# Side-chain recognition between a minibinder and a metal-dependent transcriptional regulator

The target was a metal-dependent transcriptional regulator from Eubacteriales.

Target sequence: MLQKGADFIFKTQKAYDLERTNTITFAMEDYIEMIYRTNKENIKITELAKLLNIKSSSVSKMIEKLKDLNLVEKEKYGEINLTYDGKNLGNYLLKRHNILCKFFNKINNKNNLYLVEQIEHFFDKETIESIEKFLKRMEEKND

Starting binder: RLRRLLRRLEEIQDDLEELVRDPDADVREAAFSVFEALYRIARWILARGDDGDDEELREAERRFDGLWRRFERRRRR

Backbone model:
Amino acid sequence: MLQKGADFIFKTQKAYDLERTNTITFAMEDYIEMIYRTNKENIKITELAKLLNIKSSSVSKMIEKLKDLNLVEKEKYGEINLTYDGKNLGNYLLKRHNILCKFFNKINNKNNLYLVEQIEHFFDKETIESIEKFLKRMEEKND
Amino acid sequence: RLRRLLRRLEEIQDDLEELVRDPDADVREAAFSVFEALYRIARWILARGDDGDDEELREAERRFDGLWRRFERRRRR
């Protein structure tokens, strides 16, 4: 009995630790998701800075980090494109965002955009898949 | 700030209480999975939050831990 409670807490700590050792930070996820949402090729650093409401110098620094991770590439005039890996990540991040917005709206009938933007980074794929199954079942029943 | 986020997490967990009793196993599994994720986030916030309002944070911690124990018992029967 006590061991099962302790094991569960340990599992929660382990999931947290895995996120801490991931080379892709929460900020990087926000950048990749934003670039993906634009559905634009050759986006300018200044344009991305406006979308994210931050300084271009901060964007430039982050782009170099994302390039080192092979998630973005720079073009001839300094414009930015997602790599294949960057597009795959962006697609997943947008899916995660939408699934969470749907889920929380289903359970409280409120707009939860701000909440989702703050917490979405903490949800692993397994949890998102479980939520997706729930949403599919709800649509098949009555909605 | 962090206190507003903690309140929002708690509100969501309260709304999940009905779903953990749903006759559909997939619905229950999703509810428990989300509940666990929200509890993990709350613990993360509490561990890294400031200590400016120690009494309020300790009360929030007790509420999250208490709610977690209640849900955990329901998951086991």

All structures and outcomes described here were predicted by a model, and none was measured in an experiment.

## Along the binder's first two helices

The first mutant carried proline in place of Asp15 and underperformed in silico against the starting design, which served as the reference. The aspartate, in helix 1, had only grazed the target's Ile107 and Asn108, yet with proline the model found no convincing placement for the binder. Proline lacks a backbone amide hydrogen and probably disturbed the helix.

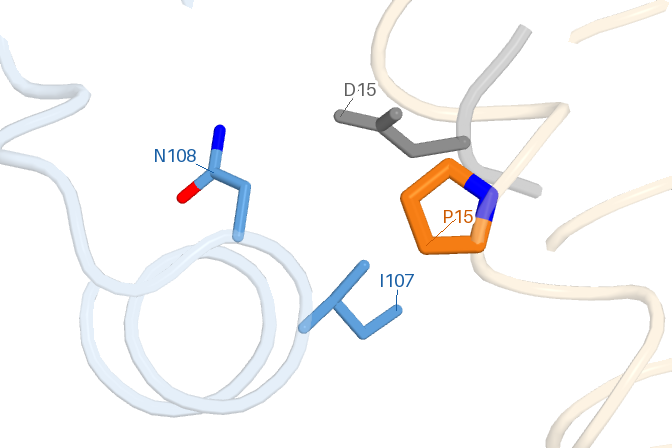
Proline (orange) in place of Asp15 (gray), with the target's Ile107 and Asn108 in blue. In every panel, a dashed line is a polar contact in that particular model; the text goes by what most predictions agree on, which may be fewer bonds.

Lysine in place of Ile41, in helix 2, left predicted affinity about level, and the reference stood. Isoleucine had rested against the target's Ile119, Phe122 and Phe123. Lysine kept the first two and traded Phe123 for Gln118 as the binder shifted. Its long aliphatic stem may have stood in for the hydrophobic side chain.

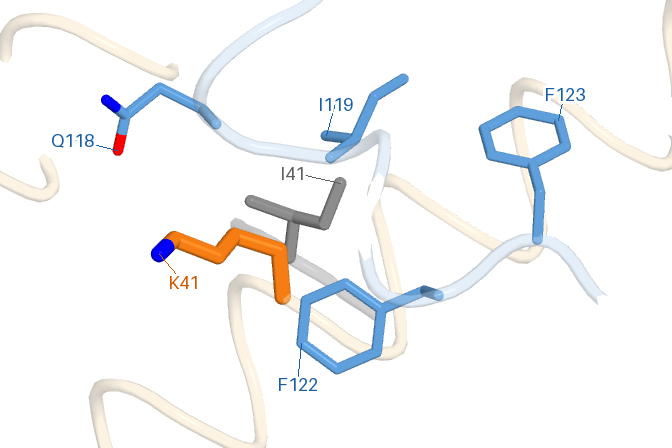
Lysine in place of Ile41, with the target's Gln118, Ile119, Phe122 and Phe123.

Glutamine in place of Arg48 made little difference in silico and was not kept. Although the binder moved, neither side chain held a lasting contact with the target, suggesting that this charge on helix 2 was dispensable.

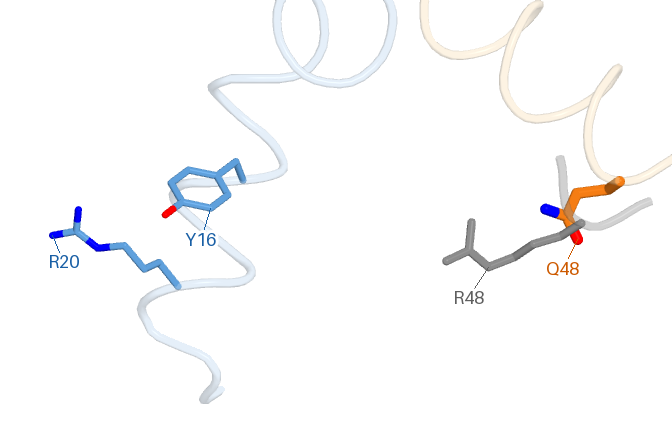
Glutamine in place of Arg48, with the target's Tyr16 and Arg20.

Glutamate in place of Leu16 was predicted to diminish binding greatly. The leucine had joined helix 1 to the target's Phe103 and Ile107, whereas the mutant had no reliable binding mode. The likely cost was stripping water from a carboxylate to set it against nonpolar side chains.

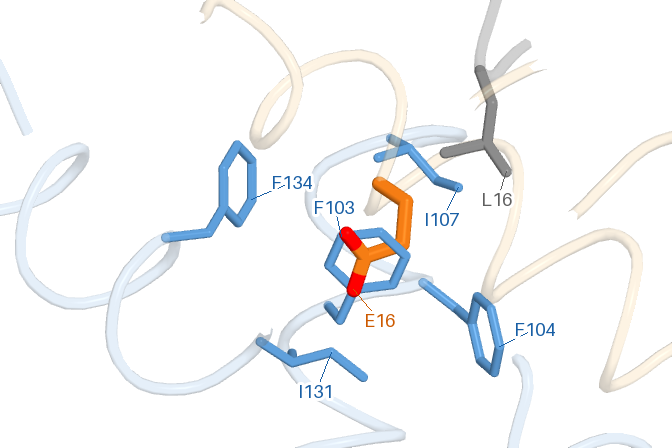
Glutamate in place of Leu16, overlaid on the reference pose, with the target's Phe103, Phe104, Ile107, Ile131 and Phe134.

With tyrosine in place of Arg40, the binder was about as likely to bind, by the model, and the reference was retained. Arginine had formed a hydrogen bond from helix 2 to the backbone of the target's Phe122, while tyrosine lay against the target's Phe8. One interaction may have compensated for the other.

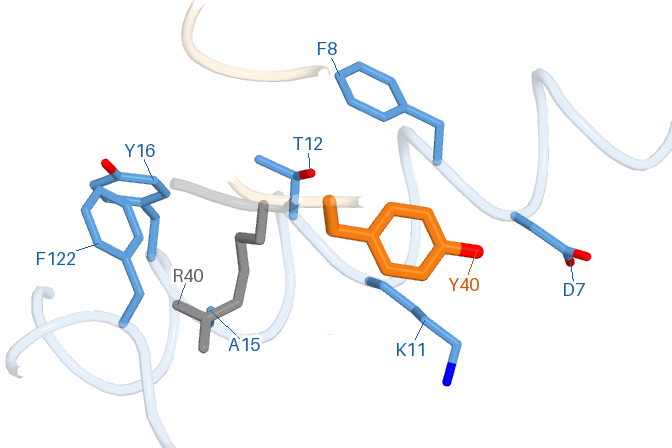
Tyrosine in place of Arg40, with target residues including Phe8 and Phe122.

Predicted affinity fell steeply with glutamine in place of Leu5. Near the start of helix 1, leucine had leaned on the target's Gln118, and after the swap the binder could not be placed with confidence. Although Gln118 is polar, its neighbors include Leu115 and Ile119, so this patch probably favored a nonpolar partner.

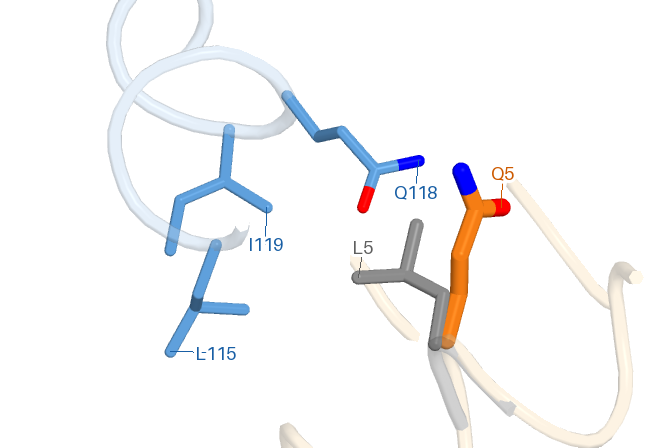
Glutamine in place of Leu5, overlaid on the reference pose, with the target's Leu115, Gln118 and Ile119.

## Opposite the target's Phe134 and Leu115

Isoleucine in place of Val27 was predicted to boost binding greatly, and this mutant became the reference. Both residues, early in helix 2, met the target's Phe134, but the binder shifted and its Asp22 gained a salt bridge to the target's Lys141. The extra carbon may have improved the fit against the aromatic ring and reseated the binder.

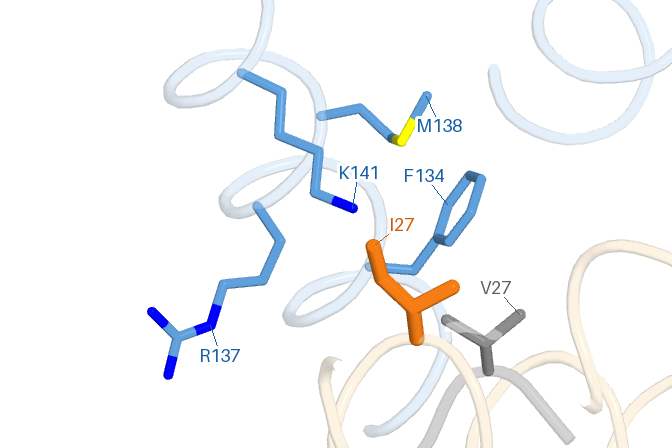
Isoleucine in place of Val27, with the target's Phe134, Arg137, Met138 and Lys141.

With glutamate in place of Arg8, predicted affinity rose, giving a new reference that carried both Glu8 and Ile27. The helix 1 arginine had hydrogen-bonded to the target's Asn112 and pressed against its Leu115. Glutamate only brushed Leu115, and the binder's Ile12 lost touch with that residue. These losses did not explain the gain, though relief of charge repulsion in an arginine-rich stretch of the binder was one possibility.

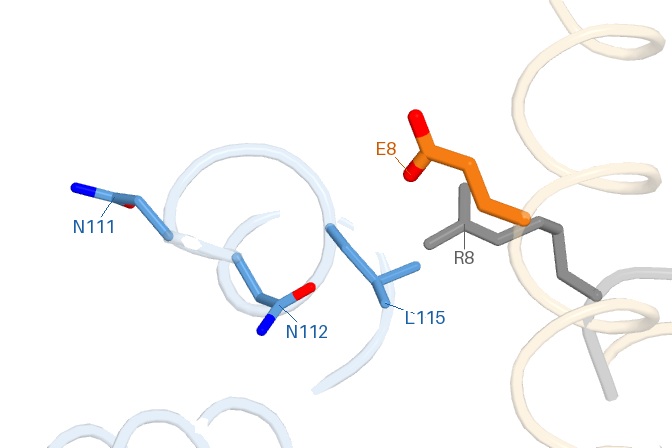
Glutamate in place of Arg8, with the target's Asn111, Asn112 and Leu115.

## Outside the contact face

Proline in place of Asp51 performed on a par with the reference in silico and was set aside. Neither residue engaged the target, although the binder's Leu2 and Trp44 both picked up contact with the target's Ile9. Unlike position 15, this site lay in a loop, which probably accommodated proline more readily.

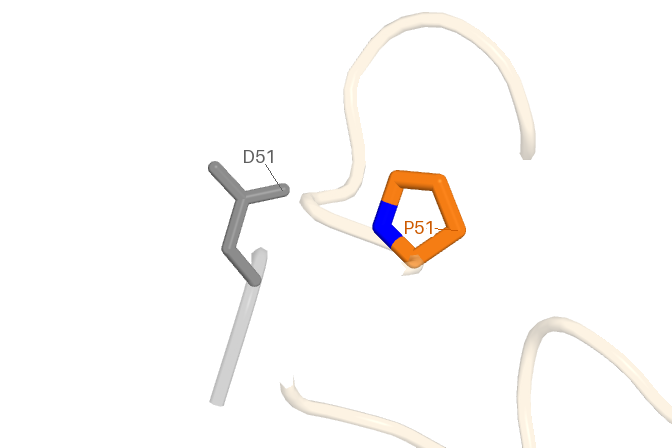
Proline in place of Asp51, with the reference binder overlaid on the new pose and no target residue near enough to draw.

Serine in place of Ala42 made the binder less likely to bind, by the model. This helix 2 position had no steady target partner before or after. Elsewhere, the binder's Ile12 regained the target's Leu115, while its Trp44 lost a contact that the reference made with the target's Phe10. The contacts gave no clear cause, but serine's polarity and lower helix propensity may have unsettled the fold.

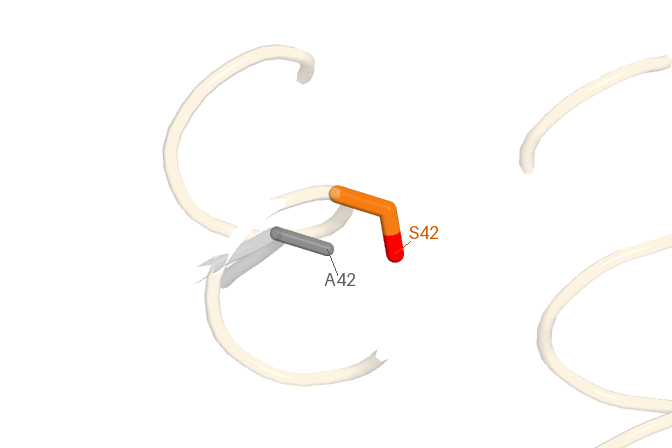
Serine in place of Ala42, with no target residue near enough to draw.

## The target-facing side of helix 1

Asparagine in place of Asp15 left predicted affinity essentially unchanged and was not adopted. In the reference, aspartate now sat against the target's Ile107, and the similarly shaped asparagine did likewise, so the charge seemed unimportant. The binder's Trp44 again parted from the target's Phe10, suggesting that this loss alone had not caused the serine mutant's decline.

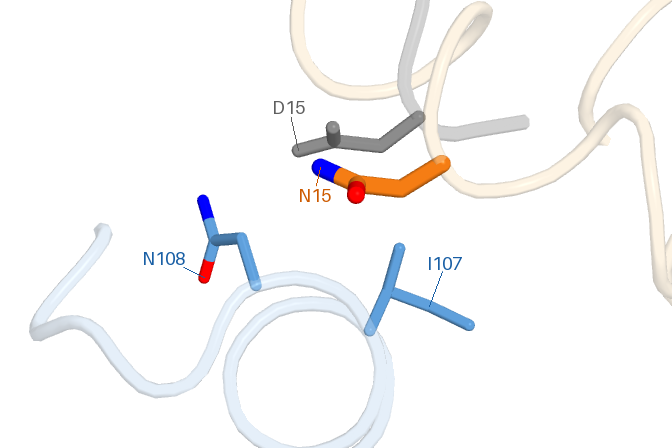
Asparagine in place of Asp15, with the target's Ile107 and Asn108.

Alanine in place of Ile12 underperformed badly in silico. Like isoleucine, alanine touched the target's Phe104, but the binder's Leu9 came away from the target's Ile119. New contacts from the binder's Arg4 and Glu8 to the target's Tyr114 did not rescue it. A lone methyl group probably left too much hydrophobic space unfilled.

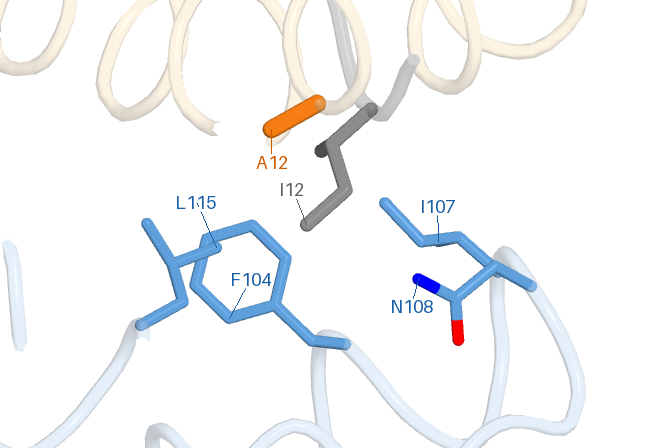
Alanine in place of Ile12, with the target's Phe104, Ile107, Asn108 and Leu115.

With phenylalanine in place of Leu16, predicted affinity fell sharply. The ring kept leucine's target partners, Phe103 and Ile107, but the binder's Val34 lost the target's Phe104. The larger, stiffer side chain may have pried the neighboring surfaces apart. Together with the glutamate swap, this suggested that position 16 depended on shape as well as hydrophobicity.

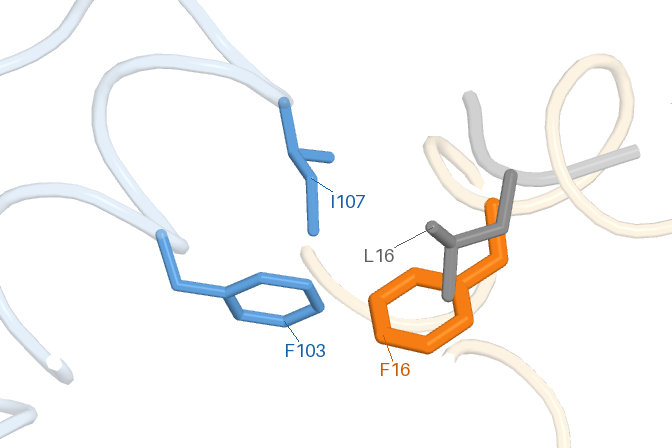
Phenylalanine in place of Leu16, with the target's Phe103 and Ile107.

Isoleucine in place of Leu5 was predicted to leave binding much the same, so leucine stayed. Both isomers lay against the target's Gln118. Set beside the glutamate swap, the result implied that nonpolar character mattered more here than the pattern of branching.

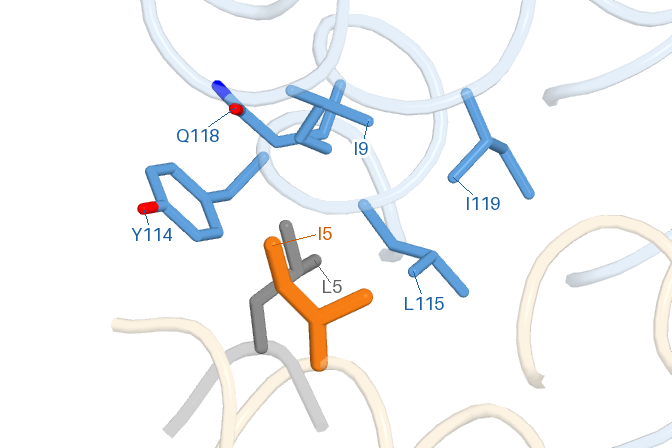
Isoleucine in place of Leu5, with the target's Ile9, Tyr114, Leu115, Gln118 and Ile119.

## Helix 3 and the middle of helix 2

Leucine in place of Asp65 made the binder far less likely to bind, by the model. Neither residue, on helix 3, had a persistent contact with the target, yet the binder shifted and its Val34 separated from the target's Phe104. The effect was presumably indirect, perhaps through altered packing among the binder's helices.

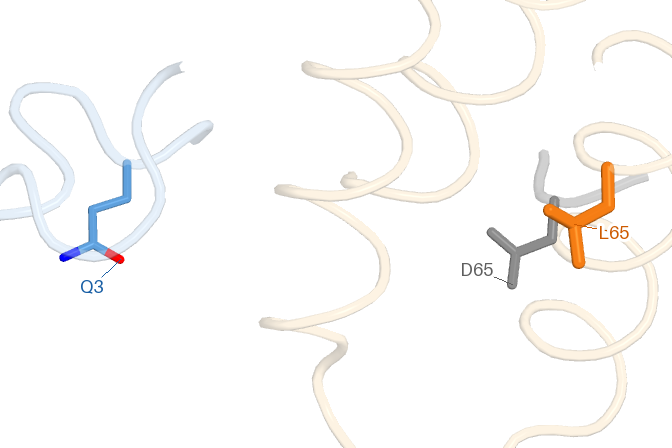
Leucine in place of Asp65, with the target's Gln3.

Phenylalanine in place of Arg40 roughly matched the reference in silico and was not carried forward. By this stage the arginine had no stable target partner. The ring reached the target's Phe8, as tyrosine had, while the binder's Trp44 lost the target's Phe10. Neither aromatic swap brought a net predicted benefit.

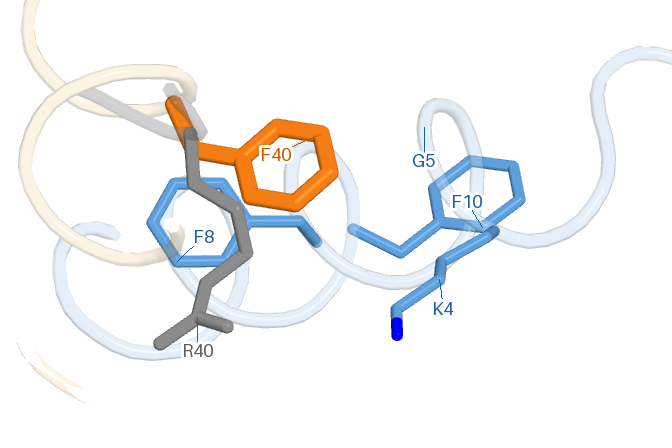
Phenylalanine in place of Arg40, with the target's Lys4, Gly5, Phe8 and Phe10.

Tyrosine in place of Ala37 was predicted to diminish binding severely. Alanine had nestled against the target's Phe123. Tyrosine touched the target's Phe122, Phe123 and Thr127 and hydrogen-bonded to the backbone of Phe122 and Asp124, while the binder's Asp26 lost the target's Lys133. Despite its added contacts, the ring probably crowded a spot where helix 2 approached the target closely.

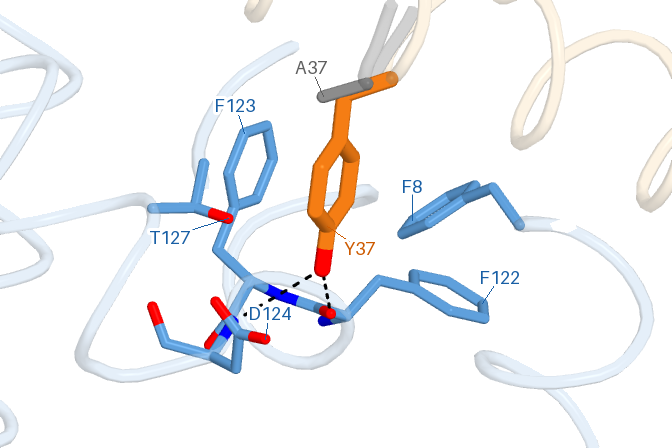
Tyrosine in place of Ala37, with the target's Phe8, Phe122, Phe123, Asp124 and Thr127.

## The interface as a whole

The best design combined isoleucine in place of Val27 with glutamate in place of Arg8. It far outperformed the starting binder in silico, and its interface was modelled with confidence.

Final binder: RLRRLLRELEEIQDDLEELVRDPDADIREAAFSVFEALYRIARWILARGDDGDDEELREAERRFDGLWRRFERRRRR

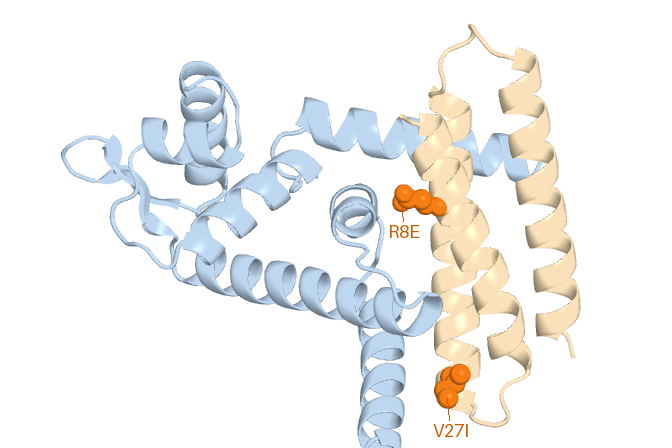
The final complex, with the target in pale blue, the binder in pale orange and the swapped side chains, Glu8 and Ile27, as orange spheres.

The predictions favored a closely fitted, largely aliphatic face against this target's phenylalanine-rich surface. On helix 1, the binder's Leu5, Leu9, Ile12 and Leu19 met the target's Gln118, Ile119, Phe104 and Phe134, respectively, and its Leu16 met Phe103 and Ile107. On helix 2, the binder's Ile27, Ala30 and Val34 covered the target's Phe134, Ile131, Phe103 and Phe104, while its Ala37, Ile41 and Trp44 covered Phe122 and Phe123. The binder's acidic Asp24 and Asp26 added salt bridges to the target's Arg137.

Among the binder residues tried, the model preferred leucine or isoleucine at position 5, glutamate at 8, isoleucine at 12 and 27, leucine at 16 and a small alanine at 37, with more latitude at 40, 41, 48 and 51. It disfavored polar swaps at 5 and 16, lost bulk at 12, aromatic rings at 16 and 37, and proline within helix 1. Away from the contact face, the predictions also argued against serine at 42 and leucine at 65.